The binder covered a patch of helices and loops on its target, the phosphatase-like domain of a beta-lactamase hydrolase-like protein from Gammaproteobacteria. An 88-residue minibinder, it laid its strands across hydrophobic side chains bordered by polar and charged ones.

Target sequence: MKHLHQNIHVGGQITAQDFDALAQAGIKVIINNRPDGEEPGQLSHADATKLAEERGMEYHYLPMANGQPLPESTVHDFKEVLDATTDPIFIHCRSGMRSTVIWALGQIPAGSITVDEAISKAKDAGIPLDNVRAMLESVVPA

Starting binder: GVLVFLEVDIPDGYSISLIIYRRKLDDGKKEYSLSKVVARIDGNDVHFFEMEPAKKLTKKELKEAVKKILDKYGASDAPFDLVDDDDQ

Modelled complex:
């Protein structure tokens, strides 16, 4: 788990064994952007929800499907989860890349973070966004 | 703009993420970009190794580039959808 920005932390795919550590780190909200069934043995969102709730964490399943357009509703719903709390949040997909991009696509148009700052925060979390700068710039408010 | 991630597994615990972005220009034409990111995923540890700069492409060039990459790694059947066929 890496710190991204403010109360937001990011990582790759989690297993059932990770939930105690997430709770001990003070995580209160989990956002999963990875659809079920992308790989054999992947923890399902139904099982992950149960594991989170048993430990007093909220769980939000907001998948971005491989090979499909990112829905605007997914960016909107993701941002709503962030806006609802200042508690520590963990966002994840397979590698953290999808989750980080969805975060940036919600934050930049809202004016909460600049393109340069989003790229810098992601880089510090080990997630390279330099190669999508043009995309991030395209969502800066006029 | 329309964003598509296309992730495929390749040998030795590596993955390739193709990051595809389509935007509509002021004149109504569409511009496509393709970026390639390579990562090694080891449990919940992820290390990114290769990040090619985004290339600005026509729709035809994008489809050819994606096909070439997928063919190279035996993933030619990986579906992706740009939602382009209804440009009104």
């Amino acid at each position: 788990m890496k710190h991204l920005h403010q109360n937001i932390h990011v990582g790759g795919q989690i297993t059932a064994q990770d939930f105690d550590a997430l709770a001990q780190a003070g995580i209160k909200v989990i956002i999963n952007n990875r659809p079920d069934g992308e790989e054999p043995g992947q923890l399902s969102h139904a099982d992950a929800t149960k594991l989170a709730e048993e430990r007093g964490m909220e769980y939000h399943y907001l998948p971005m499907a491989n090979g499909q357009p990112l829905p605007e509703s997914t960016v909107h719903d993701f941002k709503e989860v962030l806006d609802a709390t200042t508690d520590p949040i963990f966002i994840h997909c397979r590698s953290g890349m999808r989750s980080t991009v969805i975060w940036a696509l919600g934050q930049i148009p809202a004016g909460s973070i600049t393109v340069d700052e989003a790229i810098s925060k992601a880089k510090d979390a080990g997630i390279p966004l330099d190669n999508v700068r043009a995309m991030l710039e395209s969502v800066v408010p006029a | 703009g329309v964003l598509v991630f296309l992730e495929v597994d390749i040998p030795d615990g590596y993955s390739i993420s193709l990051i595809i972005y389509r935007r509509k220009l002021d004149d109504g034409k569409k511009e496509y970009s393709l970026s390639k990111v390579v990562a090694r995923i080891d449990g919940n540890d992820v290390h990114f190794f290769e990040m090619e700069p985004a290339k600005k492409l026509t729709k035809k060039e994008l489809k050819e580039a994606v096909k070439k990459i997928l063919d190279k790694y035996g993933a030619s059947d990986a579906p992706f959808d740009l939602v382009d066929d209804d440009d009104q």

Structures and outcomes alike came from comparing computed models, with nothing measured. Each variant was built on the baseline, the best design so far. Edited residues were always the binder's, and the partners they touched were the target's.

## Variant 1

Isoleucine went in place of Leu3, leucine in place of Phe48 and valine in place of Met51. Leu3 had touched Met64, Leu70 and Met135; Phe48 had touched Met97, Ile127 and Pro128; Met51 had touched Pro128. These edits produced essentially unaltered predicted binding. Ile3 reached Leu105 and Val51 reached Asn131, while Leu48 kept only Pro128, so gains and losses may have cancelled.

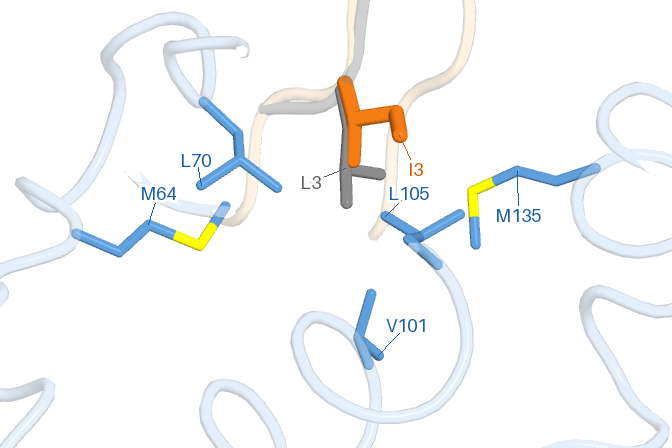
Isoleucine in place of Leu3 near Met64, Leu70, Leu105 and Met135, with the old side chain gray, the new one orange and the target's residues blue. Throughout, dashed lines are the polar contacts of just the one model drawn; a bond that most other predictions lack is treated as absent in the text.

## Variant 2

Phenylalanine went in place of both Tyr21, which had touched Met135 and hydrogen-bonded to Ser138, and Ile41, which had rested on Arg94. Predicted affinity stood about level with the baseline's, and neither edit was kept. Phe21 retained both neighbours without the hydrogen bond, suggesting the hydroxyl was dispensable. Phe41 added Ser95.

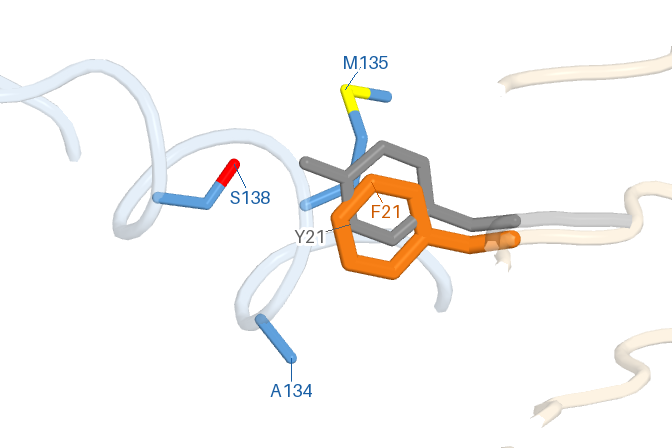
Phenylalanine in place of Tyr21, with the target's Ala134, Met135 and Ser138.

## Variant 3

Tyrosine went in place of Phe5, glutamine in place of Ser15 and threonine in place of Ser35. Phe5 had nestled among Met64, Met97, Arg98 and Val101, Ser15 had grazed Arg94, and Ser35 had hydrogen-bonded to Asn131's backbone. With these edits, the target was predicted to be held about equally tightly. Tyr5 lost Val101 and Thr35 gained Val132, but these conservative swaps preserved most contacts.

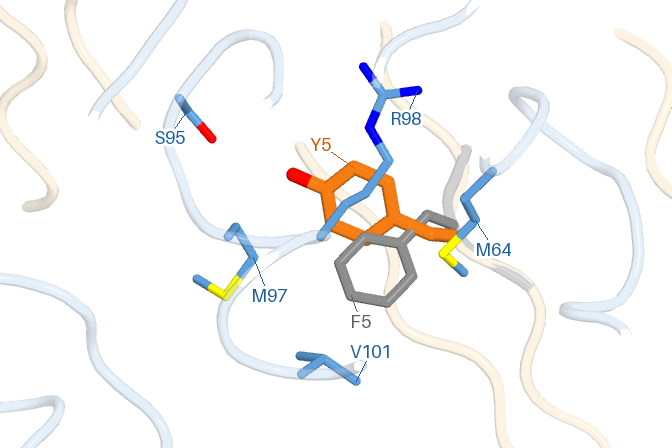
Tyrosine in place of Phe5, with the target's Met64, Met97, Arg98 and Val101.

## Variant 4

Arginine went in place of Tyr14, which had no stable partner, and leucine in place of Tyr21, the neighbour of Met135 and Ser138. The computed verdict was a loss. Arg14 found no partner either, and Leu21 kept only Met135. Losing the ring's reach was a plausible cause, though the edits were not separated.

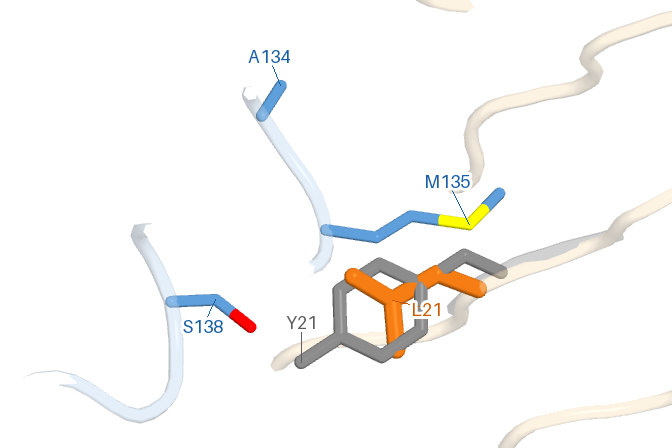
Leucine in place of Tyr21, with the target's Ala134, Met135 and Ser138.

## Variant 5

Phenylalanine went in place of Ala78, which had no lasting contact, and asparagine in place of Asp81, whose backbone had bonded to Gly67. The pair left modelled binding about the same. Phe78 met Asn66, and Asn81 kept the backbone bond and touched Pro69. These peripheral additions apparently counted for little.

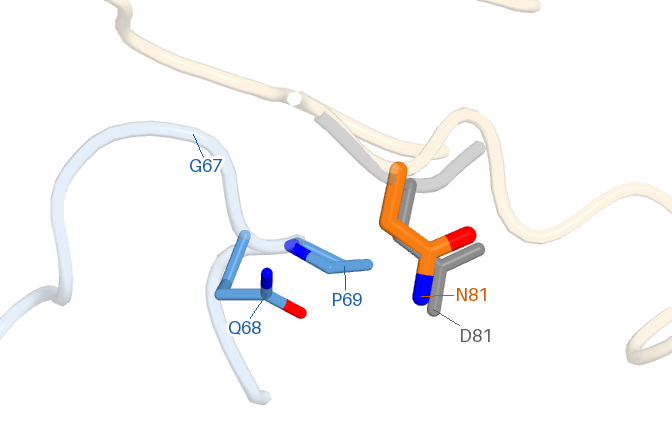
Asparagine in place of Asp81, with the target's Gly67, Gln68 and Pro69.

## Variant 6

Glutamate went in place of Phe5, alanine in place of Leu6 and tyrosine in place of Ile19. Phe5 had filled the site around Met97, Leu6 had brushed Asn66 and Gly67, and Ile19 had touched Val132. Predicted affinity fell far below the baseline's. The binder could not be placed reliably, so its contacts were unknown. Burying a charge among greasy side chains was one likely cost, and crowding at position 19 another possibility.

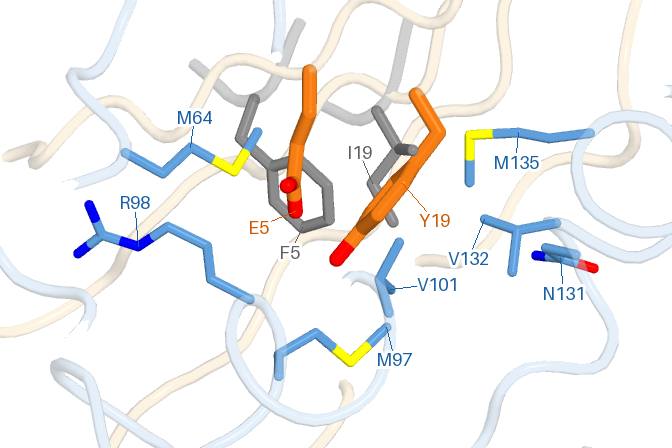
Glutamate in place of Phe5 and tyrosine in place of Ile19, with the target's Met64, Met97, Arg98, Val101 and Val132.

## Variant 7

Glutamate went in place of Ser17, phenylalanine in place of Tyr21 and lysine in place of Asn44. Ser17 had lacked a steady partner, while Tyr21 had hydrogen-bonded to Ser138 and Asn44 to Asp18. The target was predicted to be held more tightly, and all three edits entered the baseline. Glu17 hydrogen-bonded to Ser95, Lys44 formed a salt bridge with Asp18, and Phe21 still covered Met135 and Ser138. The new polar pairings probably helped, although neither was tested alone.

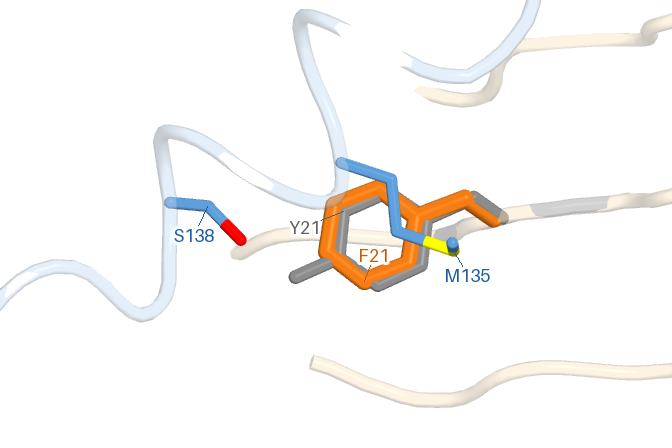
Phenylalanine in place of Tyr21, with the target's Met135 and Ser138.

## Variant 8

Isoleucine went in place of both Leu3, which had touched Met64, Leu70 and Met135, and Ser33, which had no regular contact. The modelled result was a gain, and both edits were carried forward. Ile3 kept the backbone bond to Leu70 and packed against Leu105 and Met135. Ile33 only skimmed Ala134, which the binder's Phe21 now touched too. Hydrophobic packing may have improved, but neither edit could be credited individually.

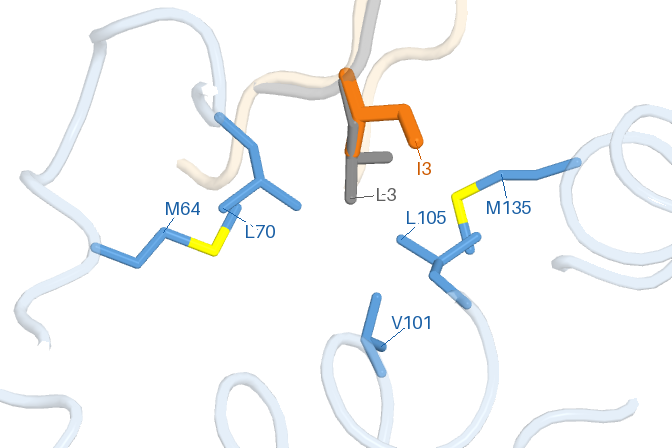
Isoleucine in place of Leu3, with the target's Met64, Leu70, Leu105 and Met135.

## Variant 9

Phenylalanine went in place of Ile41, the residue against Arg94. This single edit produced weaker predicted binding. Phe41 held no steady contact, and the binder lost its Phe5 contact with Met97 and two hydrogen bonds to Asn131. The ring seemed to shift the binder's seating. Variant 2 had tolerated it, so the cost apparently depended on the surrounding sequence.

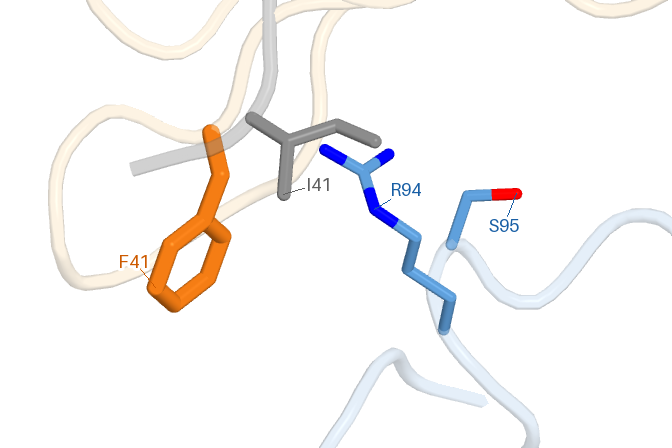
Phenylalanine in place of Ile41, with the target's Arg94 and Ser95.

## Variant 10

Alanine went in place of Glu7, and methionine in place of both Ile19 and Phe21. Glu7 had formed a salt bridge with Arg94, Ile19 had touched Met97 and Val132, and Phe21 had covered Ala134, Met135 and Ser138. Computed affinity stood far below the baseline's. Ala7 kept only a backbone bond to Asn66, Met19 traded Met97 for Val101 and Met135, and Met21 lost Ala134. Both the missing charge pair and the floppier side chains could have contributed.

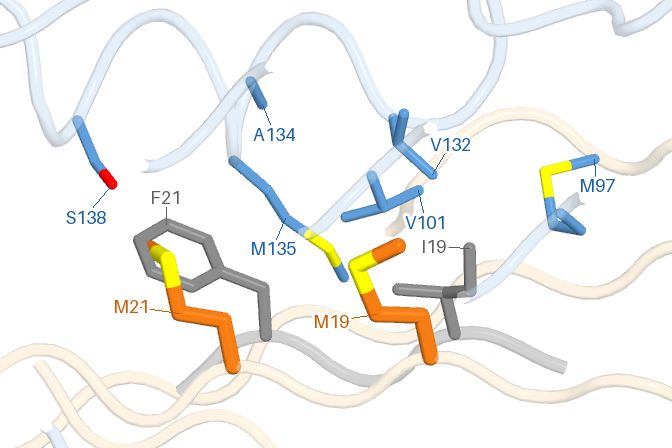
Methionine in place of Ile19 and Phe21, with the target's Met97, Val101, Val132, Ala134, Met135 and Ser138.

## Variant 11

Phenylalanine went in place of Ile41 and Ala78, and glutamate in place of Lys63. Only Ile41 had had a steady partner, Arg94. The target was expected to be held more weakly. Phe78 reached Asn66, but Phe41 and Glu63 made no lasting contact. The resemblance to variant 9 pointed to Phe41 as the likely cause.

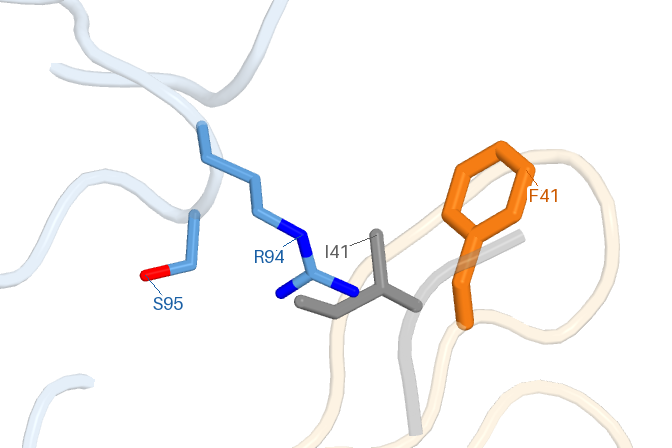
Phenylalanine in place of Ile41, with the target's Arg94 and Ser95.

## Variant 12

Tryptophan went in place of Ile41, beside Arg94. The predicted verdict was a loss. Trp41 touched Arg94 and Ser95, yet the binder's Phe5 lost Met97 and its Phe21 lost Ala134. On this baseline, extra bulk here seemed to disturb packing elsewhere.

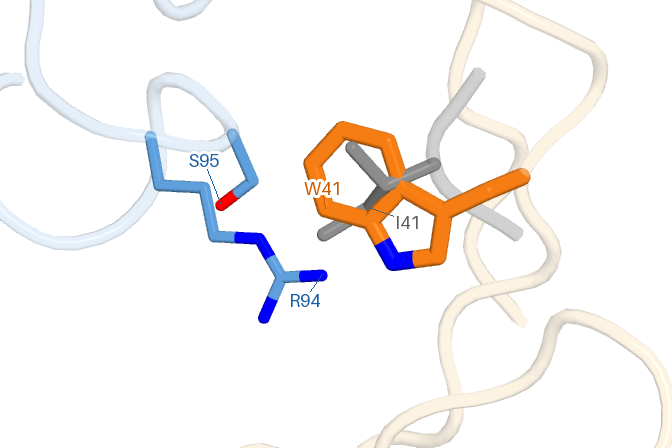
Tryptophan in place of Ile41, with the target's Arg94 and Ser95.

## Variant 13

Phenylalanine went in place of Ile3, leucine in place of Ser35 and tyrosine in place of Val83. Ile3 had touched Leu105 and Met135, Ser35 had hydrogen-bonded to Asn131, and Val83 had touched Pro69. The edits produced much weaker modelled binding. Phe3 added Met64, Leu70 and Val101, Leu35 added Val132, and Tyr83 bonded to Gln68. However, the hydrogen bonds from binder positions 35 and 36 to Asn131 vanished. That loss, or overcrowding, may have outweighed the additions.

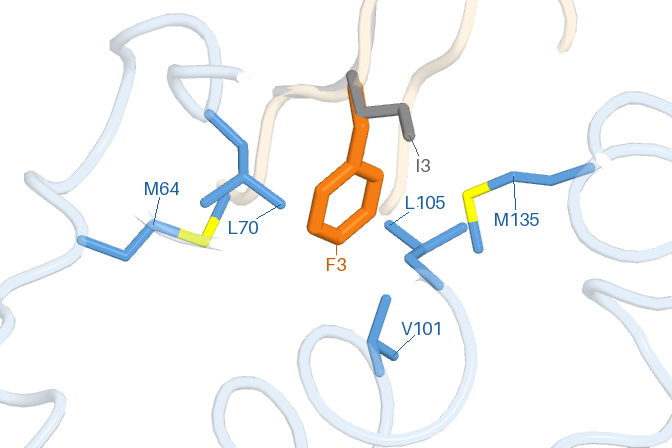
Phenylalanine in place of Ile3, with the target's Met64, Leu70, Val101, Leu105 and Met135.

## Variant 14

Asparagine went in place of Ile3, which had lain against Leu105 and Met135, and histidine in place of Leu6, which had grazed Asn66 and Gly67. Predicted affinity dropped far below the baseline's. His6 remained marginal, while Asn3 lost Leu105. A polar amide probably suited that hydrophobic site poorly, though His6 could have shared the blame.

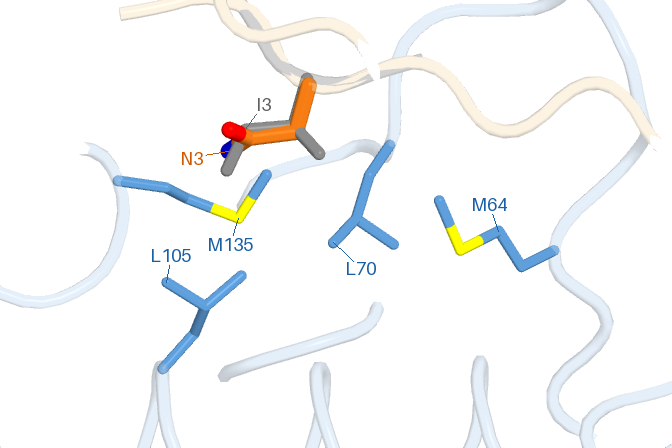
Asparagine in place of Ile3, with the target's Met64, Leu70, Leu105 and Met135.

## Variant 15

Asparagine went in place of Asp81, which had touched Pro69 and bonded to Gly67. The modelled hold on the target was about as tight as before, and the edit was not kept. Asn81 exchanged Pro69 for a hydrogen bond to Gln68. The Gly67 bond survived, presumably because it used only backbone atoms.

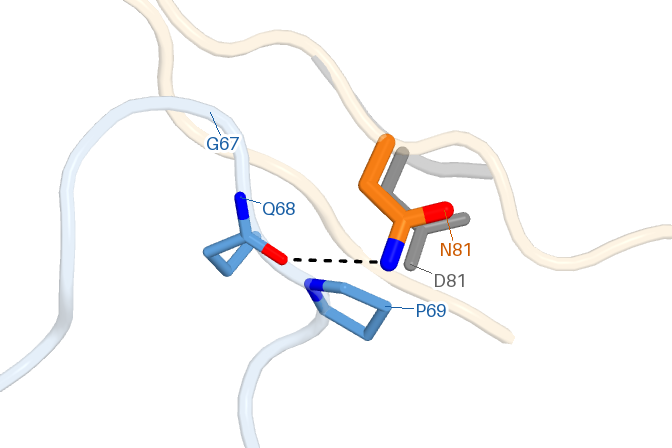
Asparagine in place of Asp81, with the target's Gly67, Gln68 and Pro69.

## Variant 16

Tryptophan went in place of Val4, which had lain along Gly67, Gln68 and Pro69. The computed verdict was a gain, and the edit was kept. Trp4 had the same partners, and its broad ring probably covered them more fully. The binder's Ile3 also gained packing with Leu70, Phe5 gained Val101, and Glu7 moved from Arg94 to Arg98.

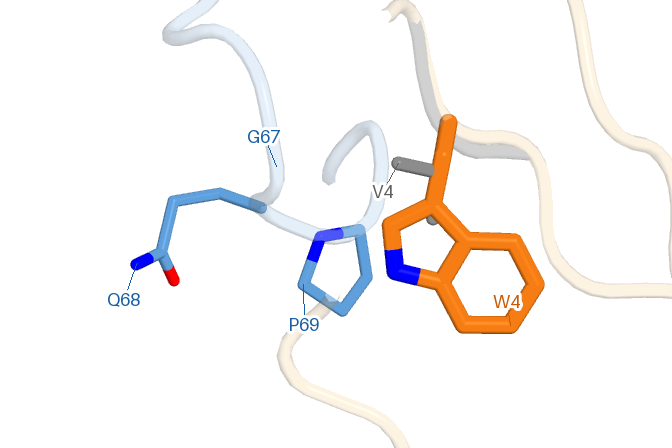
Tryptophan in place of Val4, with the target's Gly67, Gln68 and Pro69.

## The resulting design

Variant 16 was the best overall, with a confidently modelled interface and far better predicted binding than the start. It carried Ile3, Trp4, Glu17, Phe21, Ile33 and Lys44.

Final binder: GVIWFLEVDIPDGYSIELIIFRRKLDDGKKEYILSKVVARIDGKDVHFFEMEPAKKLTKKELKEAVKKILDKYGASDAPFDLVDDDDQ

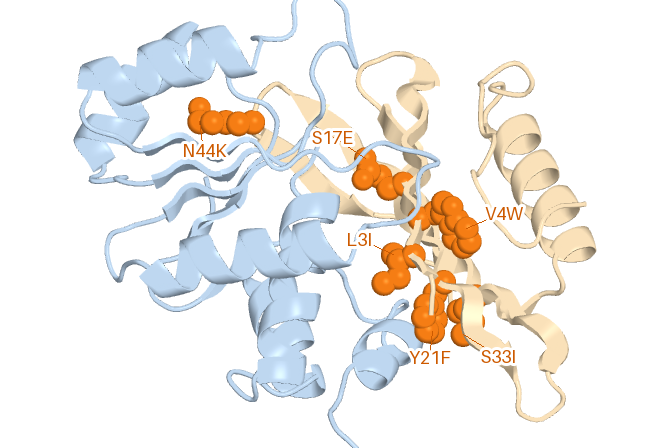
The whole final complex, target pale blue and binder pale orange, with side chains that differ from the start as orange spheres.

## What the predictions favored

The predictions favored a hydrophobic first strand, backbone-bonded to the target's Gly67 and Leu70. It placed isoleucine at binder position 3 against Leu105 and Met135, tryptophan at 4 over the Gly67 to Pro69 loop, and an aromatic ring at 5 near Met97. The binder's Ile19, Phe21 and Phe48 extended this packing to the target's Val132, Met135 and Pro128.

Around that core, the favored designs had acidic residues at 7 and 9 facing the target's Arg98 and Arg94, glutamate at 17 for Ser95, lysine at 44 for Asp18, and a small hydroxyl-bearing residue at 35 for Asn131.

The clearest thing to avoid was a large ring at 41 once the other edits were present. Evidence from combined edits also argued against asparagine or phenylalanine at 3, a charge at 5, losing the acid at 7 or the ring at 21, and leucine at 35. More contacts alone did not ensure better predicted binding.